The target is the prophage CP4-57 regulatory protein from Haemophilus. The site considered here is made of helices and neighbouring loops, and the binder is a helical minibinder of 64 residues.

Target sequence: MPDKTTTPSNDTEQAPRFLRRKSTAERLGVSLTTLDDWRNPKAKRYRPDFPKAIKVANGATCFLESEINAYVLKLANECRVS

Starting binder: MSEQARFSAAITAFLDWTARNPKKAGRPILRQVRGIAENREELIRVGESGSDAAFERFARKINS

Computed backbone of the complex, before any changes:
Amino acid sequence: MPDKTTTPSNDTEQAPRFLRRKSTAERLGVSLTTLDDWRNPKAKRYRPDFPKAIKVANGATCFLESEINAYVLKLANECRVS
Amino acid sequence: MSEQARFSAAITAFLDWTARNPKKAGRPILRQVRGIAENREELIRVGESGSDAAFERFARKINS
């Protein structure tokens, strides 16, 4: 059954975008090694709050852009505790 | 709150701009987090303007 009652004109701005590992590292300004360490619970630089990667159908490791943006916002808010 | 949503939108717009203009973006975004937080109201205005020149000026300011 089609459910079209919730498809207004906002789907292009709300559509998820995936960032590959290289694009994520470049956007954040870190090396691929640093990004991978942030995801690795056994690494010294592990960040448990960092967005979890997604494996897409072709096996590539990706991140949701919205989750990366939310993480940046979280850090910005933590810098200005008031 | 409306200001928090506006800030989140502005960060999204800034991140999109840096992806489109990597040479102009300057320092990595995570090294700019303090500058973003300290200039929250300006970034909101810059993001709402949608002006590439405004984004470039903002990036230069927080990279300096």
């Amino acid at each position: 059954m089609p459910d079209k009652t919730t498809t207004p004109s906002n789907d292009t701005e709300q559509a998820p975008r995936f960032l590959r590992r290289k694009s994520t590292a470049e956007r954040l300004g870190v090396s691929l090694t640093t990004l991978d360490d942030w995801r690795n619970p056994k690494a010294k630089r592990y960040r448990p709050d960092f967005p979890k990667a997604i494996k897409v159908a072709n096996g590539a490791t990706c991140f949701l852009e919205s989750e990366i943006n939310a993480y940046v916002l979280k850090l910005a808010n933590e810098c200005r505790v008031s | 709150m409306s200001e928090q949503a506006r800030f989140s939108a502005a960060i999204t717009a800034f991140l999109d701009w840096t992806a489109r203009n990597p040479k102009k973006a300057g320092r990595p975004i995570l090294r700019q987090v303090r500058g973003i937080a300290e200039n929250r109201e300006e970034l909101i205005r810059v993001g709402e303007s949608g002006s590439d020149a405004a984004f470039e000026r903002f990036a230069r300011k927080i990279n300096s």

On the target, the site takes in E26, R27, L28, W38, E65, N69, V72, L73, L75, A76, N77 and C79 in helices, and G29, V30, S31 and R47 in loops. All structures and binding effects described here are computed, not measured. Each mutant is made from the best design so far, called the parent, and compared with it. Edits always refer to the binder.

## Two serines in helix 1

What do T12S and A19S do to the starting design? Together they make the modelled interaction stronger. The start has no reliable placement on the target, whereas the mutant docks with S12 hydrogen-bonded to target N69 and S19 to target R27. Small hydroxyl side chains plausibly suit these polar partners, though neither edit can be credited alone. Both are carried forward.

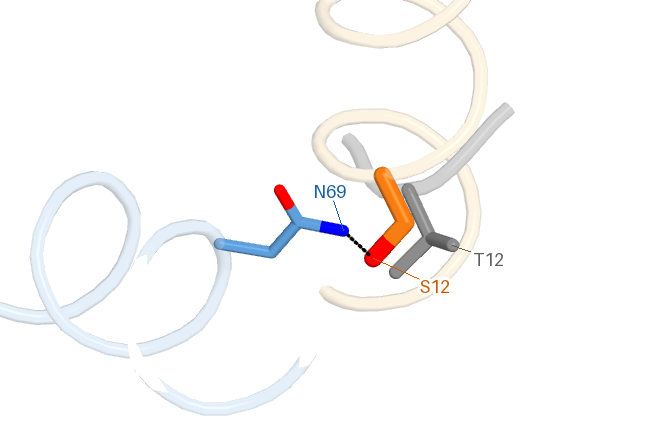
T12S beside target N69, with the old side chain in gray, the new one in orange and the target in blue. The close-ups each come from a single predicted structure, whose polar contacts are dashed; the discussion ignores those that don't recur across predictions.

## Branching at positions 8 and 37

How does the binder fare with S8T in helix 1 and A37V in helix 2? It underperforms in silico, so the parent stays. In the parent, S8 only grazes target L73, and A37 rests against target A76. The mutant cannot be placed with confidence. Both edits add a branch next to the backbone, which may crowd the target's helix.

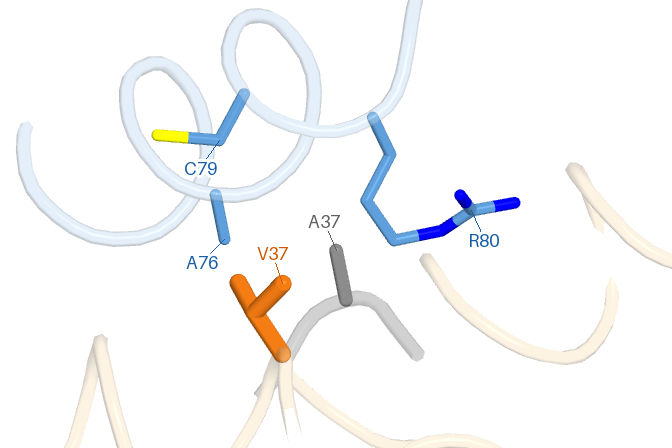
A37V with target A76, C79 and R80.

## Tryptophan at position 30

What happens with L30W in helix 2? The mutant is predicted to bind worse and is set aside. The parent's leucine lies against target L28 and W38, but with tryptophan no dependable pose emerges. The much larger ring may be hard to accommodate with the surrounding binder residues as they are.

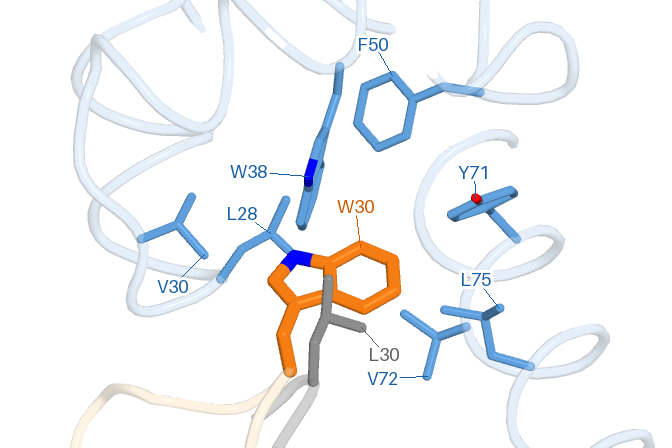
L30W among target L28, V30, W38, F50, Y71, V72 and L75.

## Positions 28 and 30 together

And if L30W comes with P28N, in the loop before helix 2? This pair outperforms the parent in silico, and both edits are kept. Where P28 simply leaned on target G29, N28 makes a backbone-to-backbone hydrogen bond with it. W30 meets target W38, R47 and L75, in place of leucine's L28 and W38. Binder I29 gains its own backbone bond to target G29 and contact with target V30, and binder V33 reaches target C79, although binder D16 loses a salt bridge to target R17.

Since L30W alone underperforms, P28N makes the difference when tryptophan is present. Proline restricts the backbone and lacks an amide hydrogen, so replacing it may let the two loops pair and the large ring settle.

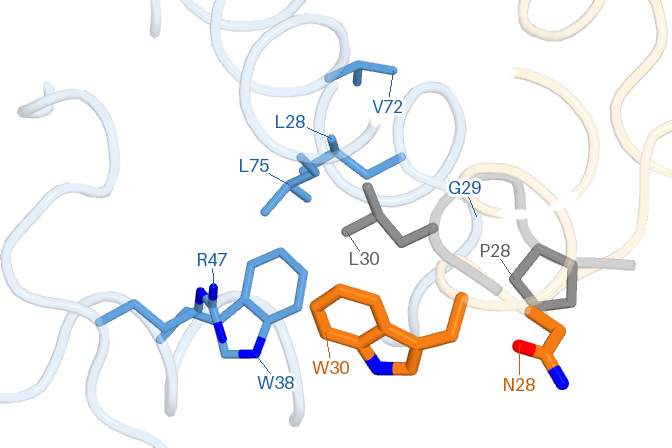
P28N and L30W with target L28, G29, W38, R47, V72 and L75.

## Charge at position 38

Does reversing a charge in helix 2 with E38R matter? Predicted binding is about the same, and the parent is retained. Neither glutamate nor arginine holds a lasting contact with the target. Two hydrogen bonds disappear elsewhere, from binder S19 to target R27 and from binder I29 to target G29, without an evident cost.

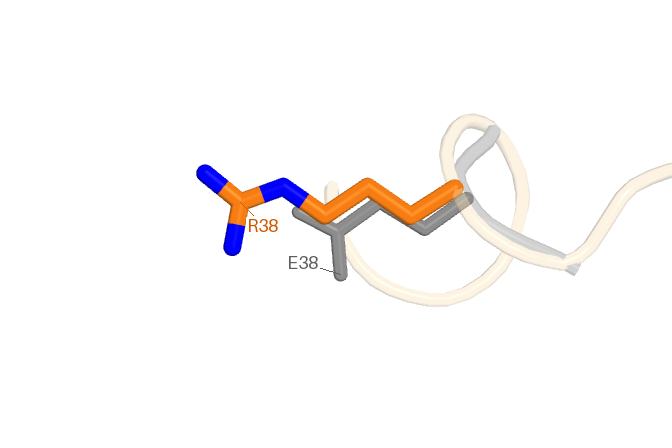
E38R, with no target residue near enough to be drawn.

## Valine at position 37

What does A37V do by itself? The modelled interaction gets much weaker, and the edit is dropped. Alanine sits against target A76, while the valine mutant has no trustworthy docking. The likely reason is that the helices approach closely here, leaving room for a methyl group but not a branched side chain.

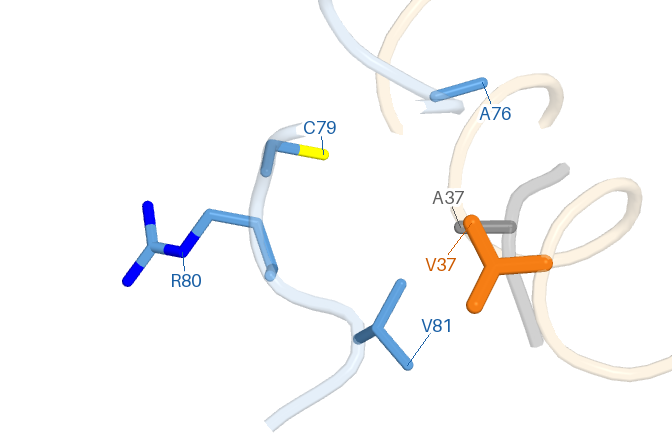
A37V with target A76, C79, R80 and V81.

## Threonine in the loop

How does R27T in the binder's loop turn out? It is predicted to bind far worse, so arginine stays. Binder R27 only brushes target G29, V30 and S31, yet the mutant loses any reliable pose. Such light contacts do not explain so large an effect. One possibility is that threonine alters the shape of the loop.

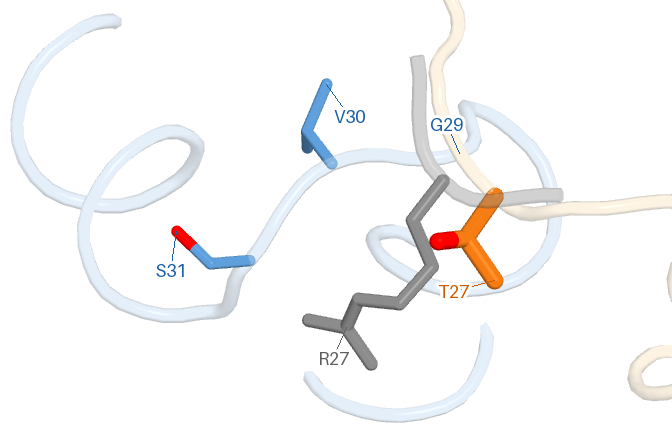
R27T laid onto the parent's pose, beside target G29, V30 and S31.

## Phenylalanine at position 29

What comes of I29F, at the start of helix 2? The mutant outperforms its parent in silico and replaces it. Isoleucine touches target L28, V30 and W38, and phenylalanine keeps these while extending to target V72 and L75. The ring appears to fill this hydrophobic hollow more completely. That seems to outweigh losing this position's backbone bond to target G29 and the contact of binder V33 with target C79.

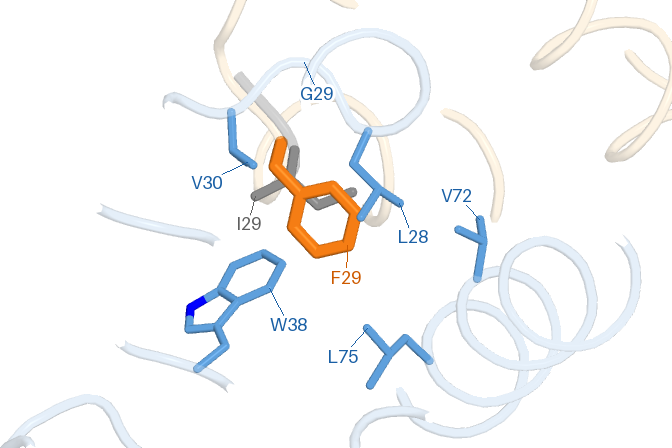
I29F among target L28, G29, V30, W38, V72 and L75.

## Positions 29 and 47

What if F29I is combined with G47A in helix 3? The modelled interaction gets weaker, and neither edit is kept. Isoleucine still meets target L28, V30 and W38 but falls short of V72 and L75. Binder position 47 has no stable target contact as glycine or alanine. Given the preceding mutant, loss of the ring is the likelier cause, though G47A is not tested separately.

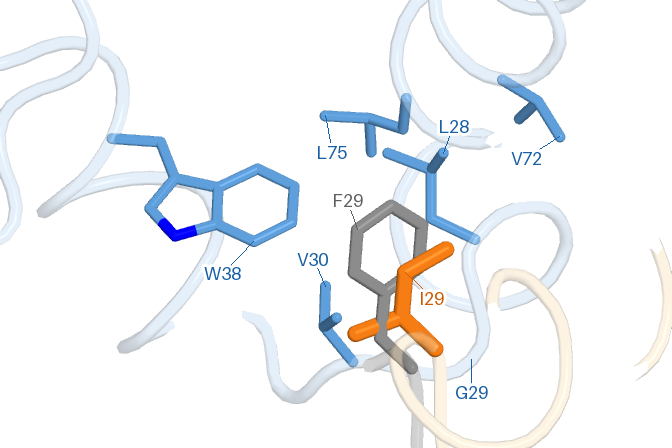
F29I among target L28, G29, V30, W38, V72 and L75.

## Positions 7 and 40

How do F7I in helix 1 and R40A in helix 3 affect the design? It underperforms in silico, leaving the parent in place. F7 spans target L73 and A76, whereas I7 reaches only L73. R40 lies along target R80 despite their like charges, and A40 hardly reaches it.

Elsewhere, binder V33 and I36 pick up target A76, and binder S12 gains a backbone hydrogen bond with target R27, but binder L15 loses target N69 and binder W30 loses target W38. The lost packing may cost more than any relief of repulsion returns, though the two edits cannot be separated.

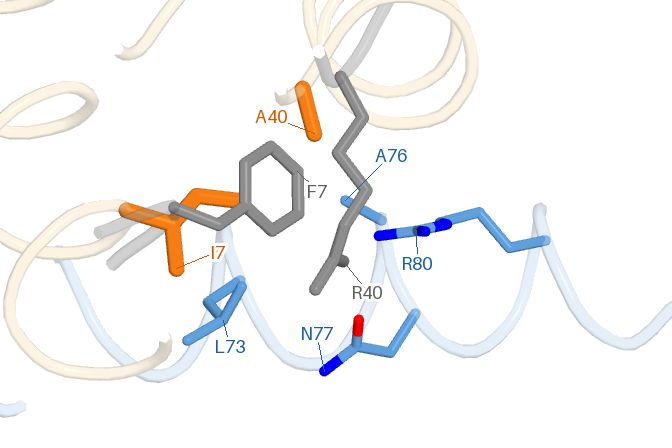
F7I and R40A with target L73, A76, N77 and R80.

## Positions 12 and 27

What follows from S12L in helix 1 with R27E in the loop? This mutant is predicted to bind much worse and is discarded. In the parent, S12 hydrogen-bonds to target N69 and binder R27 skims target G29; the mutant has no convincing placement. Leucine's side chain cannot make that bond, and glutamate reverses a charge in the loop, so either edit or both could be responsible.

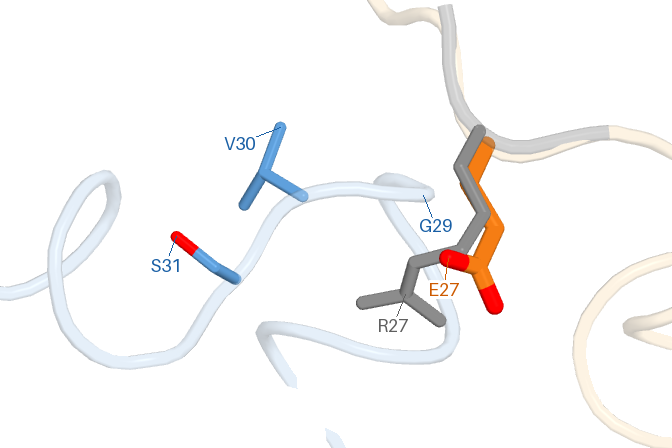
R27E laid onto the parent's pose, beside target G29, V30 and S31.

## Tyrosine at position 30

How does exchanging aromatic rings with W30Y play out? The modelled interaction gets stronger, and the mutant becomes the parent. Tryptophan contacts target W38, R47 and L75, while tyrosine concentrates on R47, both lying against it and hydrogen-bonding to it. A smaller ring with a hydroxyl may better suit this polar edge of the site. Binder P22 also gains contact with target E26, and binder N28 makes its backbone bond to target G29 again, while binder R40 stops packing against target R80.

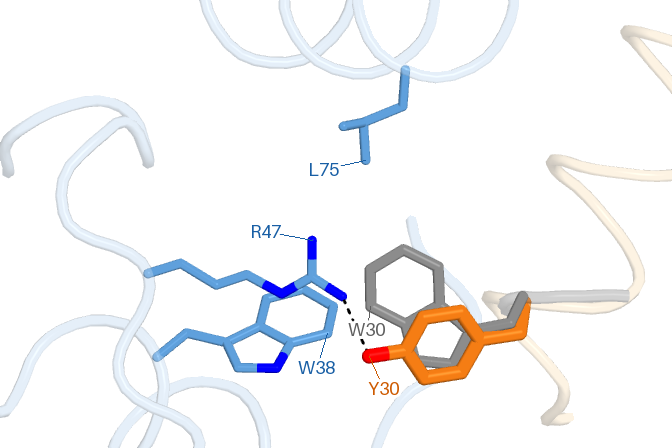
W30Y with target W38, R47 and L75.

## Positions 29 and 37

What is the effect of F29Y together with A37V, both in helix 2? The pair underperforms by a wide margin in silico and is not kept. The parent's F29 nestles among target L28, V30, W38 and L75, and its A37 meets target A76 and C79. No reliable complex is predicted for the mutant. Burying a hydroxyl in the hollow could be costly, but A37V alone already does great harm in an earlier parent, so the effect of F29Y remains unknown.

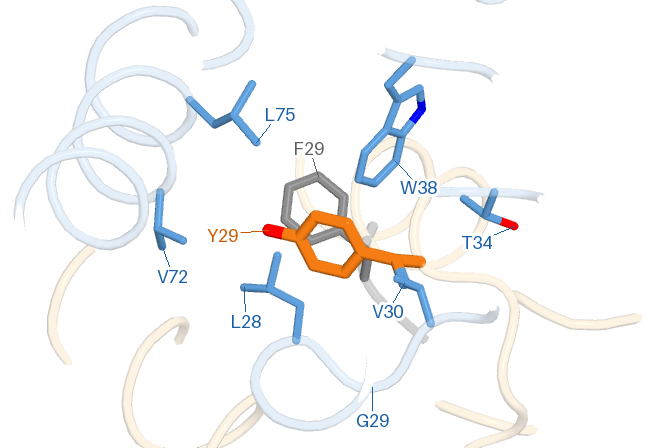
F29Y among target L28, G29, V30, T34, W38, V72 and L75.

## Positions 15 and 27

Where do L15D in helix 1 and R27Q in the loop lead? The modelled interaction gets far weaker, and the parent stands. L15 fits against target R27, N69 and V72 and has a backbone hydrogen bond with that arginine, while the binder's own R27 rests on target G29. The mutant's placement is uncertain. Aspartate probably puts a charge where a nonpolar side chain fits, but replacing the loop arginine may contribute too.

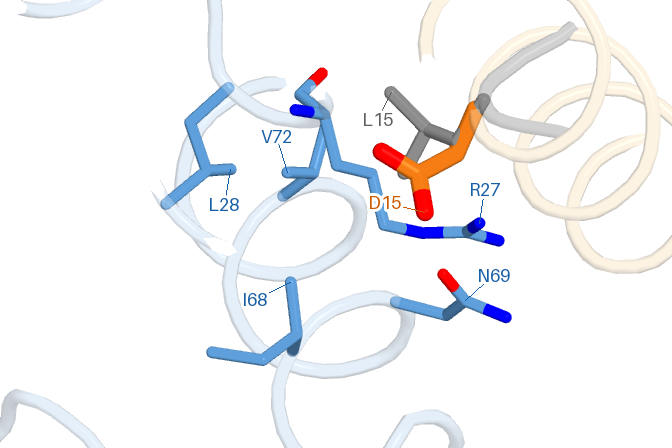
L15D laid onto the parent's pose, among target R27, L28, I68, N69 and V72.

## Position 38 in a newer parent

What does E38R do now that F29 and Y30 are present? The mutant comes out about level in silico, and E38 is retained. As before, neither side chain steadily engages the target, which suggests that the charge here matters little to the interface.

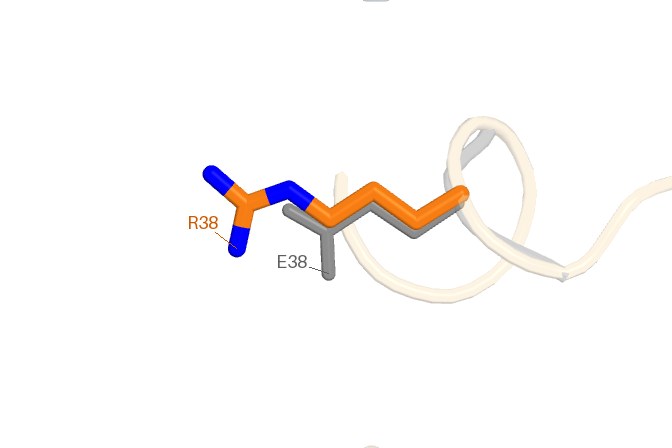
E38R, with no target residue within drawing distance.

## Phenylalanine at position 43

Does L43F in helix 3 change anything? The mutant is predicted to bind better and is carried forward. Neither leucine nor phenylalanine keeps a contact with the target, so direct packing does not explain the gain. Elsewhere, binder R27 gains contact with target V30, and binder F29 forms a backbone-to-backbone hydrogen bond with target G29. The ring may act indirectly, adjusting how the binder's helices present the loop.

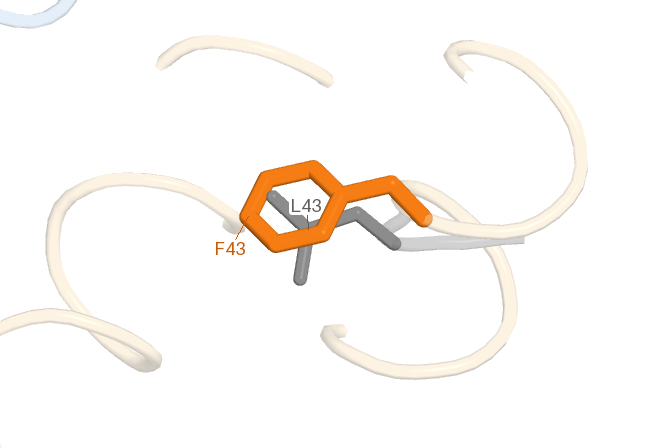
L43F, with no target residue close enough to appear.

## Tyrosine at position 40

How does R40Y in helix 3 compare with the parent? It underperforms heavily in silico, so arginine remains. R40 hydrogen-bonds to target N77, whereas tyrosine leans on target R80 instead. Binder I11 gains target N69, but binder S12 loses its hydrogen bond to that residue, and binder S8 and P22 lose target L73 and E26, respectively. These distant changes suggest that the rigid ring shifts the whole binder.

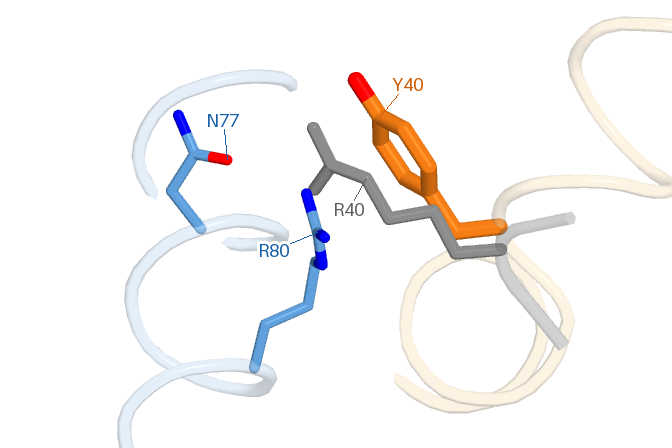
R40Y with target N77 and R80.

## The resulting design

Which design comes out best overall? It is the L43F mutant, which differs from the start by T12S, A19S, P28N, I29F, L30Y and L43F. It is predicted to bind far better than the start, with a confidently modelled interface.

Final binder: MSEQARFSAAISAFLDWTSRNPKKAGRNFYRQVRGIAENREEFIRVGESGSDAAFERFARKINS

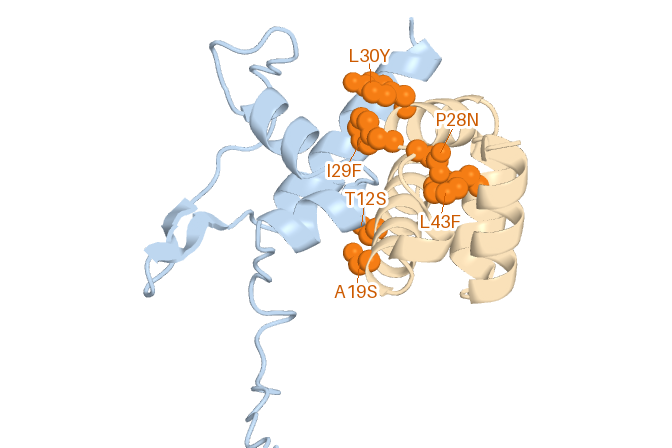
The whole final complex, with the target in pale blue, the binder in pale orange and side chains that differ from the start as orange spheres.

## What the predictions favor

What does this target want from a binder? The predictions favor hydrophobic packing bordered by hydrogen bonds. At binder position 29 they prefer phenylalanine to isoleucine, set among target L28, V30, W38 and L75. Nonpolar F7, I11 and L15 in helix 1 together cover target V72, L73 and A76. In helix 2, V33 meets target L75, and a small alanine at 37 fits against target A76 and C79.

Around this packing, the favored design uses polar side chains: binder S12 bonds to target N69, S19 to target R27, Y30 to target R47 and R40 to target N77, while binder D16 forms a salt bridge with target R27. The backbones of binder N28 and F29 pair with target G29, and the binder's R27 lies along the same target loop. Phenylalanine at 43 helps in the model, apparently indirectly, while position 38 accepts either charge.

The clearest edits to avoid are A37V, R27T and R40Y, each predicted to bind far worse on its own. Tryptophan at 30 is also disfavored while proline remains at 28. S12L, L15D, F29Y and trimming positions 7 and 40 deserve caution, though the evidence against them comes only from paired edits.